Engineer: A lysine stands out from the strands of this site on CcmA, a bacterial cell shape determination protein. The binder is a nanobody, and residues are numbered sequentially along each chain, with no antibody numbering scheme.

The target is: MFSKNQTTTPSTKGIETIIGPSVKVEGDFKGEGDLVIEGVLIGNLQTKNNLKIGKNAIIEASIKANNAFISGKVKGDILVKGKVEITGTAIILGNIKAQIISIESGALIKGTLDMPVGNITVDEPRLEPHQEAPREDKEK

The starting binder is: QLQLVESGGGLVQAGGSMRLSCAASGTIFNMIMGWHRQAPGKQRELVAKINSVRTTYDDSVKGRFTISRDNTKNTVYLQMNSLKVEDTAVYYCAAGDLDDDDESYWGQGTQVTVSS

Modelled complex:
């Protein structure tokens, strides 16, 4: 398994569950592997692995996943540990927190996007007199 | 480490109302939050839980208790109406991470005493 870091195609293998387009699920769904949702899901949706939401899917749920690929309609808050990819057919009503957020043109999102960066500092400024009112008005 | 602090408990007469609050030390975004209670000599039991889209209640409190949350204040509330002596217990705020079974956080509890 030494090359599993090379691809991030969530639906390529390891799929444990597919909810097909004619299926409606209501309740708490917790999976360990990759999930592909093409139908309707209402409630709470969690996997420890990758989540794919197909373009015809309708989700009204709190969502937690490791990575997500979203093409359908989602209402609810989305927490992704790694990367969320949002395609141009996606419609999302809710707040999204993920390390990396990719948004294709055409996506519609109403809510906040939060990418919590770790301990990032802007150290050196070595700053120039930019821009605010510096204490000392000197040329550089 | 998320810390949870309950407040709002105390003594109330049967038929009365009381509102509990639970302040979290960090974000409660996308967490399942809940209230549990433990009466003397009994096991702790779920009272109510809430996520971003739905709430669930134990049958013994349905229609009388309402759980709610304010993510901007990182606070969860339990409004308790039509209180009964049987509701006497220590009430605990809880938070769970559905992605990690080891990530459950609990408050120290607040006493609610309903007198007849």

Analyst: Every structure and outcome here is a model's prediction, plausible but untested by experiment. The starting binder is our working design until a variant outranks it. It has no reliable placement on the target, so we cannot say what its residues touch.

Engineer: The first trial changes the binder's CDR1 with N30D and its CDR2 with S52N. Does that help or hurt?

Analyst: It hurts, by prediction. One change adds a negative charge and the other swaps a small hydroxyl for a larger amide, but with no dependable pose, neither can be tied to a contact. We keep the starting binder.

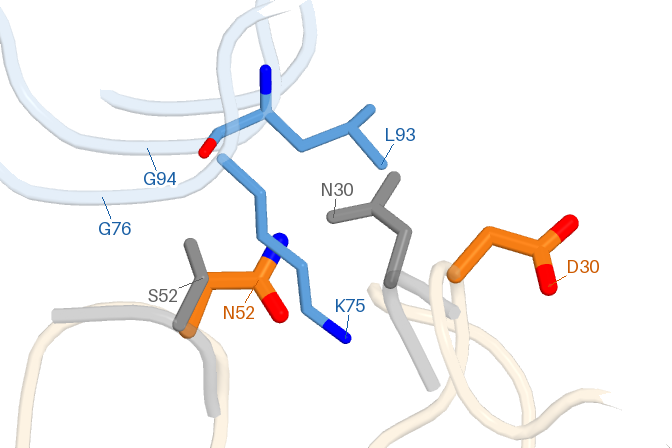
Binder changes S52N and N30D near target Lys75, Gly76 and Leu93, with the old binder laid onto the new pose, old side chains gray, new ones orange and target residues blue. Only one of the repeated predictions is pictured each time, with dashes for its possible hydrogen bonds; the text counts only contacts that most of the models share.

Engineer: Would F29Y in CDR1 with N51Q in CDR2 be a step backward?

Analyst: Yes, predicted binding worsens. Both changes are conservative, adding a hydroxyl to the ring and a methylene to the amide side chain. The placement stays uncertain, so contacts do not explain the loss.

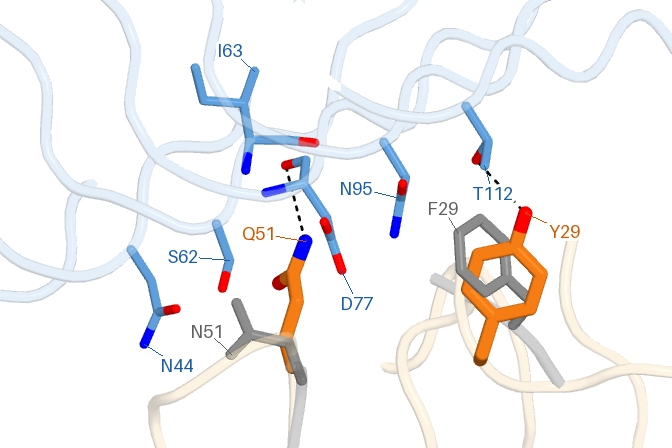
F29Y and N51Q, overlaid on the new pose near target Asn44, Ser62, Asp77 and Asn95.

Engineer: Does the nanobody bind better with N30E plus L98H in CDR3?

Analyst: No, it is expected to bind worse. An amide becomes a longer acid and a hydrophobic side chain becomes a polar ring. Either could be responsible, and no trustworthy pose separates them.

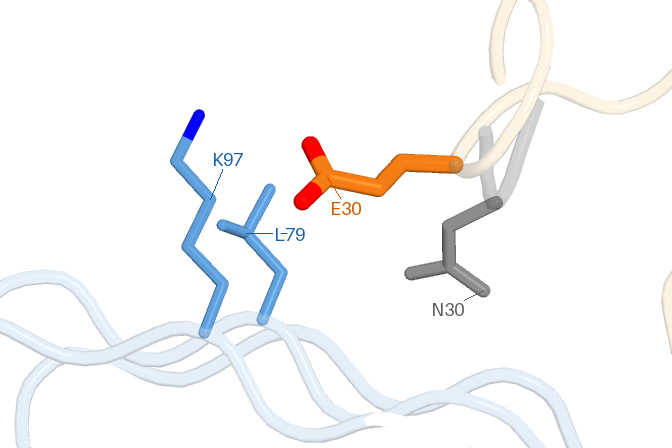
N30E, overlaid on the new pose near target Leu79 and Lys97.

Engineer: Does I32T in CDR1, together with L98F, help or hurt?

Analyst: It hurts in the model. Threonine offers less hydrophobic surface than isoleucine, while phenylalanine needs more room than leucine. Where either would sit remains unresolved.

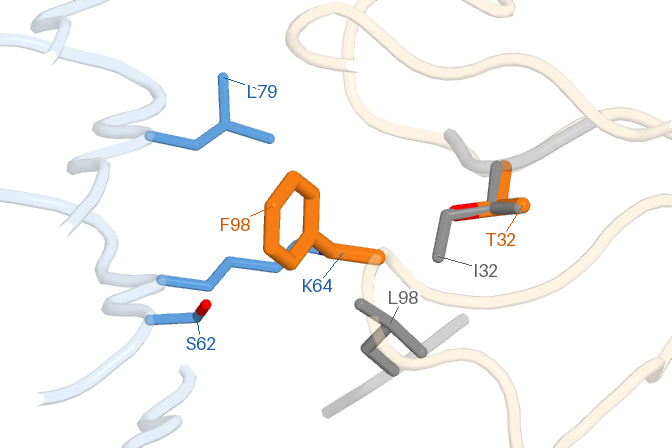
L98F and I32T, overlaid on the new pose near target Ser62, Lys64 and Leu79.

Engineer: Would N30I with D99P in CDR3 set this binder back?

Analyst: Yes, computed binding weakens, and the pose is still unsettled. Isoleucine gives up side-chain hydrogen bonding and proline restricts the loop's backbone, either of which might be costly.

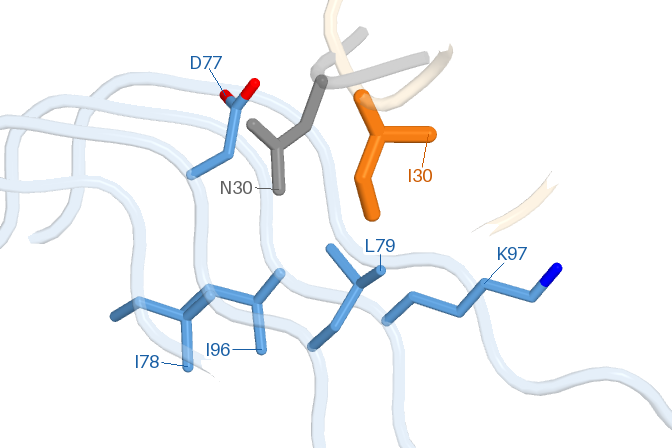
N30I, overlaid on the new pose near target Asp77, Ile78, Leu79 and Lys97.

Engineer: Is binding better with N30M and, in CDR3, D101A?

Analyst: No, it is predicted to be worse. Both changes trade a polar group for a nonpolar one, and the binder still finds no definite position on the target.

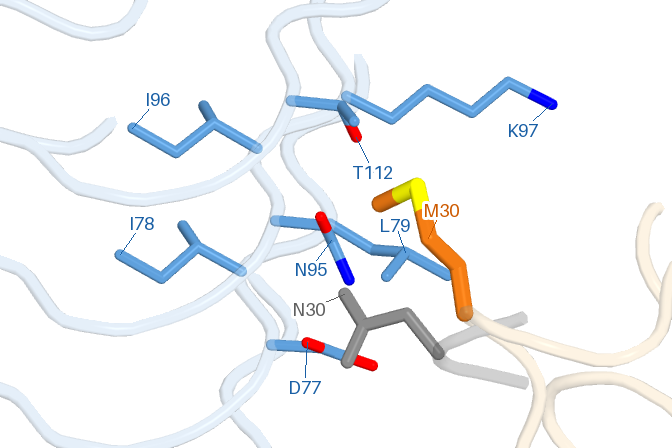
N30M, overlaid on the new pose near target Leu79, Asn95 and Lys97.

Engineer: Do N30L and the CDR3 change D97E help or hurt?

Analyst: They hurt, according to the prediction. Leucine is close to asparagine in shape but lacks its polarity, and glutamate holds the same charge as aspartate farther out. There are no reliable contacts to show which matters.

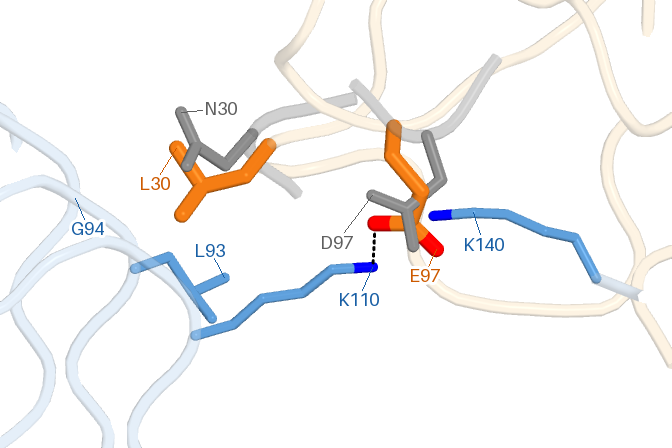
N30L and D97E, overlaid on the new pose near target Leu93, Lys110 and Lys140.

Engineer: Would L98I with E103F, both in CDR3, be a step backward?

Analyst: Yes, modelled binding declines. The pair moves a side-chain branch closer to the backbone and replaces an acid with an aromatic ring. The pose is too uncertain to supply a reason.

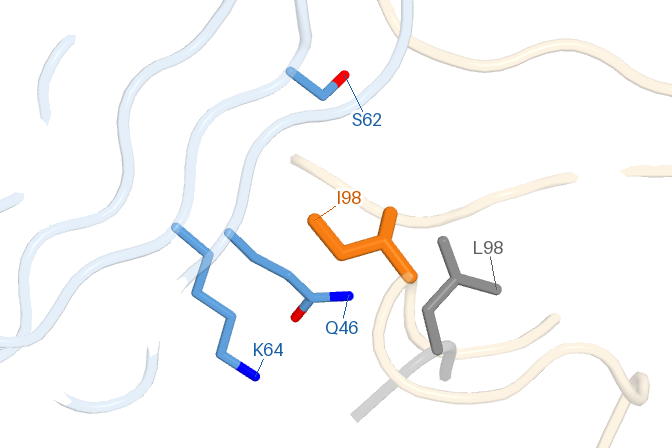
L98I, overlaid on the new pose near target Gln46, Ser62 and Lys64.

Engineer: Does the binder hold the target better with N51F and S52I?

Analyst: No, worse, as computed. Two neighbouring polar residues in CDR2 become bulky and hydrophobic. Losing their ability to form side-chain hydrogen bonds may matter, though no firm pose supports that inference.

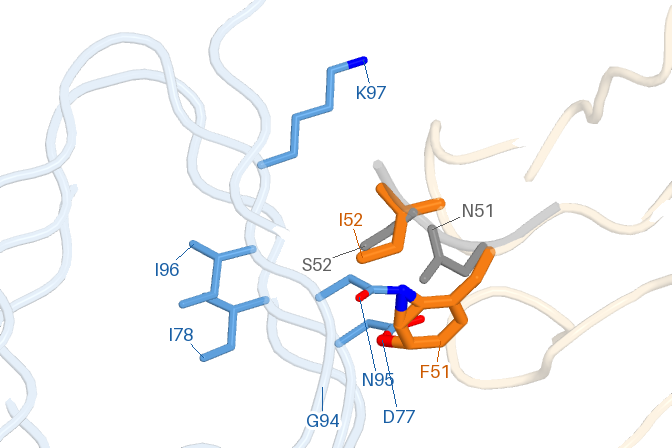
S52I and N51F, overlaid on the new pose near target Asp77, Ile78 and Asn95.

Engineer: What about F29S with S52Y: help or hurt?

Analyst: The prediction is that they hurt. CDR1 loses an aromatic ring and CDR2 gains one, and the exchange leaves the binder without a settled placement.

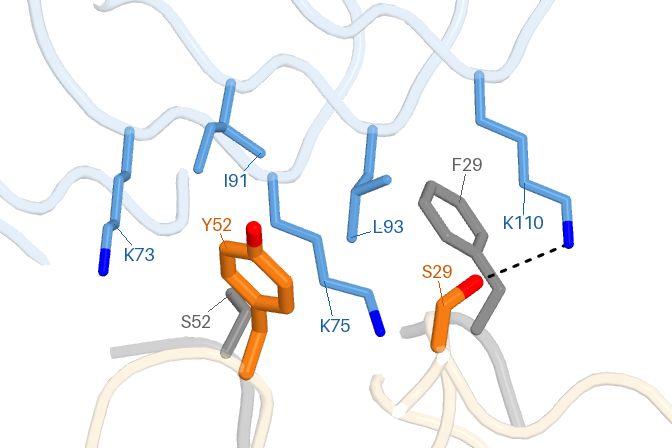
S52Y and F29S, overlaid on the new pose near target Lys73, Lys75, Ile91 and Leu93.

Engineer: Would N30M, this time with D99Q, lose ground?

Analyst: Yes, expected binding worsens, with the contacts still unknown. Every trial so far that replaces the binder's Asn30 ranks lower. That hints that its short, neutral amide is useful, but each trial also carries a second change.

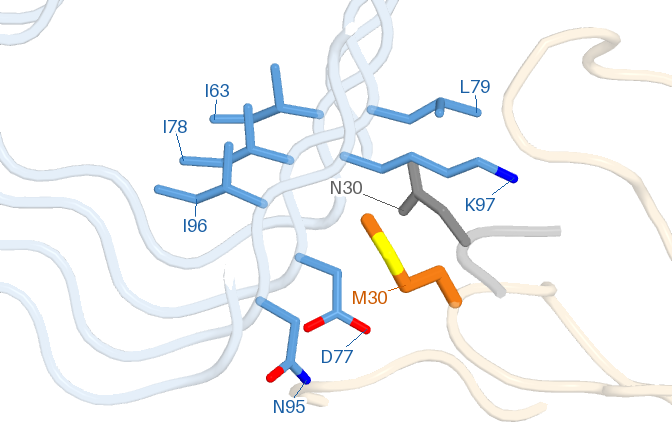
N30M near target Ile63, Asp77, Leu79 and Lys97.

Engineer: Does the nanobody bind better with S52N and D99Y?

Analyst: No, the model has it binding worse. Both side chains grow and CDR3 loses a negative charge, but no credible pose shows what they meet.

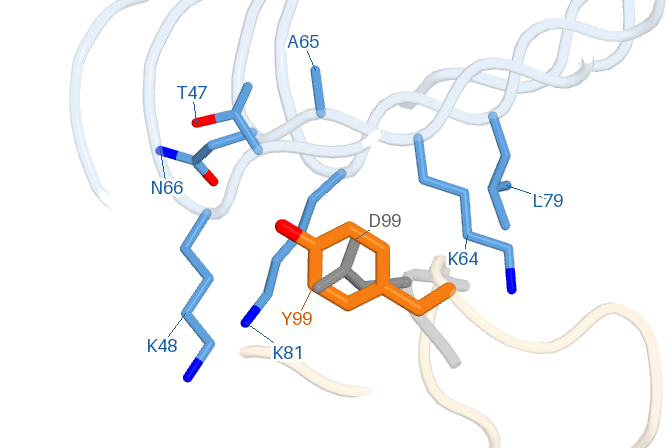
D99Y, overlaid on the new pose near target Lys48, Lys64, Asn66 and Lys81.

Engineer: Does T27Y in CDR1, paired with S52Y, help or hurt?

Analyst: It hurts predicted binding. Tyrosines are common in antibody interfaces because they can both pack and hydrogen-bond, yet adding two here yields no well-defined complex.

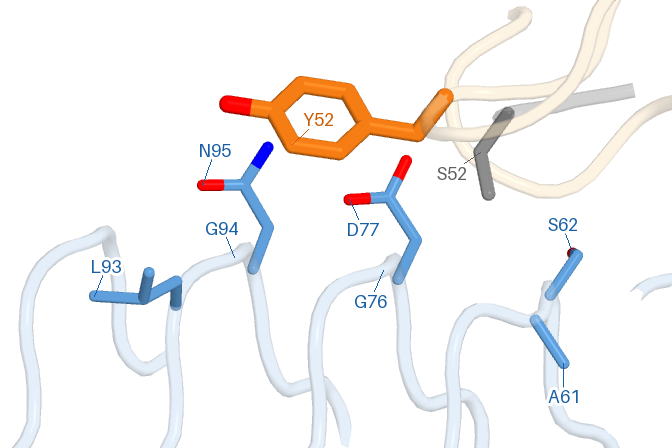
S52Y near target Ala61, Ser62, Gly76 and Asp77.

Engineer: Would N51L with R54G, both in CDR2, be a step backward?

Analyst: Yes, binding is computed to weaken. The loop loses an amide and a positive charge, and glycine may make it floppier. With the placement in doubt, these are only possible causes.

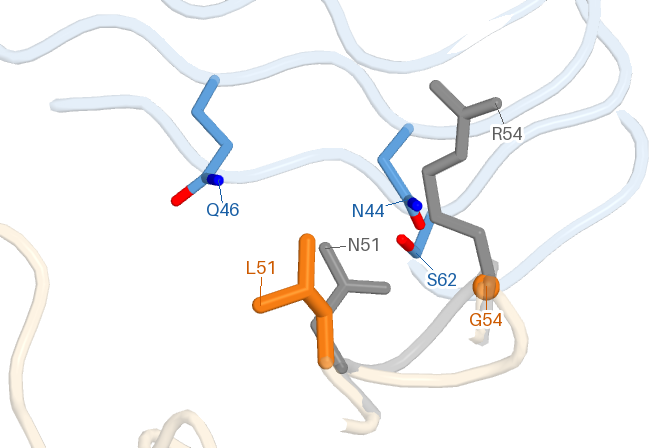
N51L and R54G, overlaid on the new pose near target Asn44, Gln46 and Ser62.

Engineer: Is binding better with F29D and D99Y?

Analyst: No, it is expected to be worse. CDR1 trades a ring for an acid and CDR3 does the reverse, with no dependable contacts to explain the result. The starting binder remains the working design.

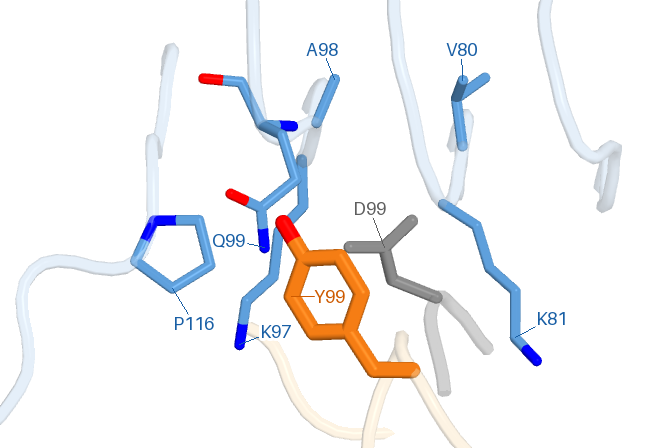
D99Y, overlaid on the new pose near target Val80, Lys81, Lys97 and Gln99.

Engineer: Does T55A in CDR2, together with D99S, help or hurt?

Analyst: It helps a great deal in the prediction, and the binder now takes a definite pose. Its Ser99 makes a backbone hydrogen bond to target Gln46 and rests against target Lys64, both on strands. Binder Ala55 has no lasting contact with the target, so any effect it has is probably indirect, perhaps through the shape of CDR2. Because the changes come together, neither can take the credit alone. Both go into the working design.

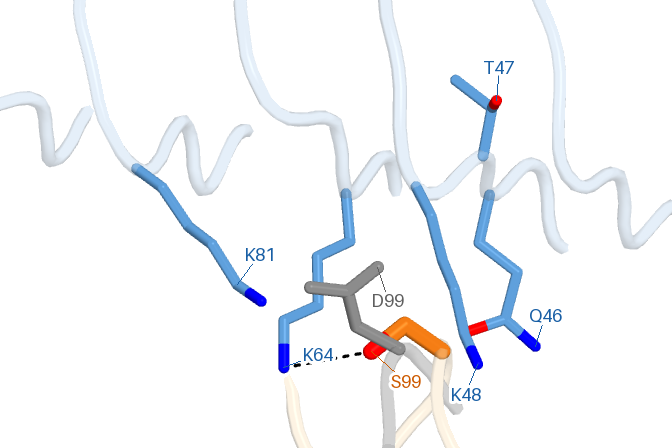
D99S near target Gln46, Lys48 and Lys64.

Engineer: In that design, the binder's Gly96 has no stable contact, and its Asp100 only grazes target Gln46 and Lys48. Would G96R with D100H, both in CDR3, be a step backward?

Analyst: No, it is predicted to be a large step forward. Binder Arg96 forms a salt bridge with Asp28 in a target loop, while His100 just brushes target Lys30.

The rest of the interface shifts too. Binder Ser52 now lies against target Gly76, and binder Leu98 against target Ile63. Binder Lys49 loses its own salt bridge to target Asp28, and binder Asn51 and Arg54 stop packing against target Asn44 and Ile42, respectively. A likely reading is that the long arginine takes over the acidic partner and lets the loops seat better, although this trial does not isolate it. Both changes are carried forward.

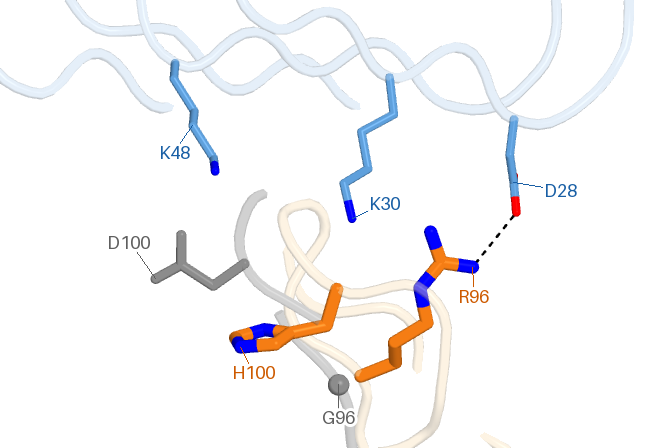
D100H and G96R near target Asp28, Lys30 and Lys48.

Engineer: Binder Ser99 now leans on target Gln46, and His100 has that faint contact with target Lys30. Does the working design bind better with S99D and H100D?

Analyst: Yes, better, as modelled. Binder Asp99 hydrogen-bonds to target Gln46, and it both packs against target Lys64 and forms a salt bridge with it. Binder Asp100 makes a backbone hydrogen bond to target Lys30. Acidic side chains probably suit this lysine-rich surface, though the two contributions cannot be separated.

Both changes are kept, and both restore starting residues. That suggests aspartate at these positions is no obstacle in itself, and it points toward T55A and G96R as the useful halves of the earlier pairs.

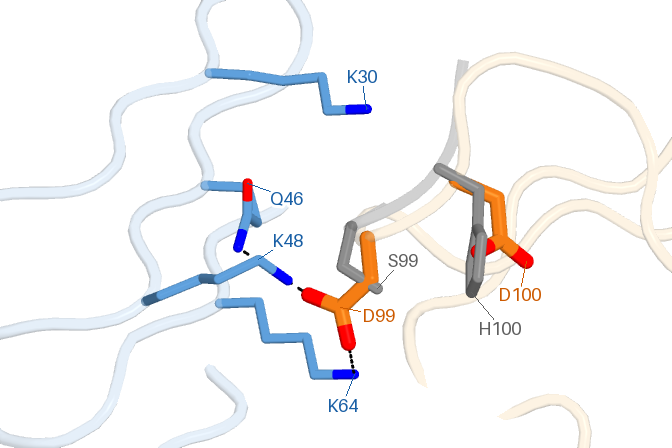
S99D and H100D near target Lys30, Gln46, Lys48 and Lys64.

Engineer: Which variant ranks highest overall?

Analyst: This last one. It differs from the start only by T55A and G96R, and it is predicted to bind far better, with a well-defined interface.

Its sequence is: QLQLVESGGGLVQAGGSMRLSCAASGTIFNMIMGWHRQAPGKQRELVAKINSVRATYDDSVKGRFTISRDNTKNTVYLQMNSLKVEDTAVYYCAARDLDDDDESYWGQGTQVTVSS

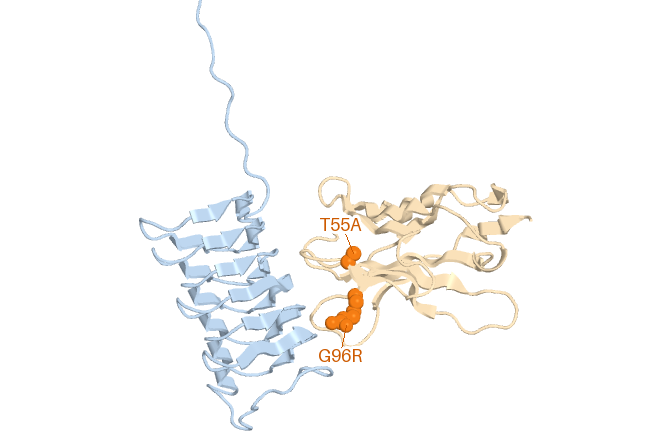
The whole final complex, with the target pale blue, the binder pale orange and the side chains that differ from the start shown as orange spheres.

Engineer: So what does this target want from a binder?

Analyst: The predictions favor charges matched to each part of the site. In the binder's CDR3, Asp97 and Asp99 form salt bridges with target Lys64, and Asp101 forms one with target Lys30, beside the backbone hydrogen bond from binder Asp100. The target's acids call for long, positive side chains: binder Arg96 pairs with target Asp28, and binder Arg54 with target Glu26.

They also favor hydrophobic side chains lying across the strands. Binder Phe29 covers target Asp77, Ile78, Leu79, Asn95 and Lys97, while binder Leu98 sits among target Asn44, Gln46, Ser62, Ile63 and Lys64. Binder Val53 meets target Glu60, Ala61 and Lys75, and binder Ile32 rests on target Asn44.

Between these, the model prefers short polar residues that can hydrogen-bond at close range. Binder Asn30 bonds to the backbone of target Ile63. Binder Asn51 bonds to target Asn44 and the backbone of Gly43, and binder Ser52 to target Ser62 and the backbone of Asp77. Alanine at binder position 55 belongs to every variant with a clear pose, although it makes no steady contact itself.

Engineer: And what should a designer avoid?

Analyst: The predictions lean against enlarging the binder's Asn51 or Ser52, making its Asn30 acidic or hydrophobic, replacing its Phe29 or Leu98 even with close relatives, and putting proline, glutamine or tyrosine at its position 99. Those warnings are tentative, since all come from paired changes in binders with no reliable pose. What the model favors is keeping the hydrophobic contacts and small hydrogen-bonding residues, with aspartates facing the target's lysines and arginines facing its acids.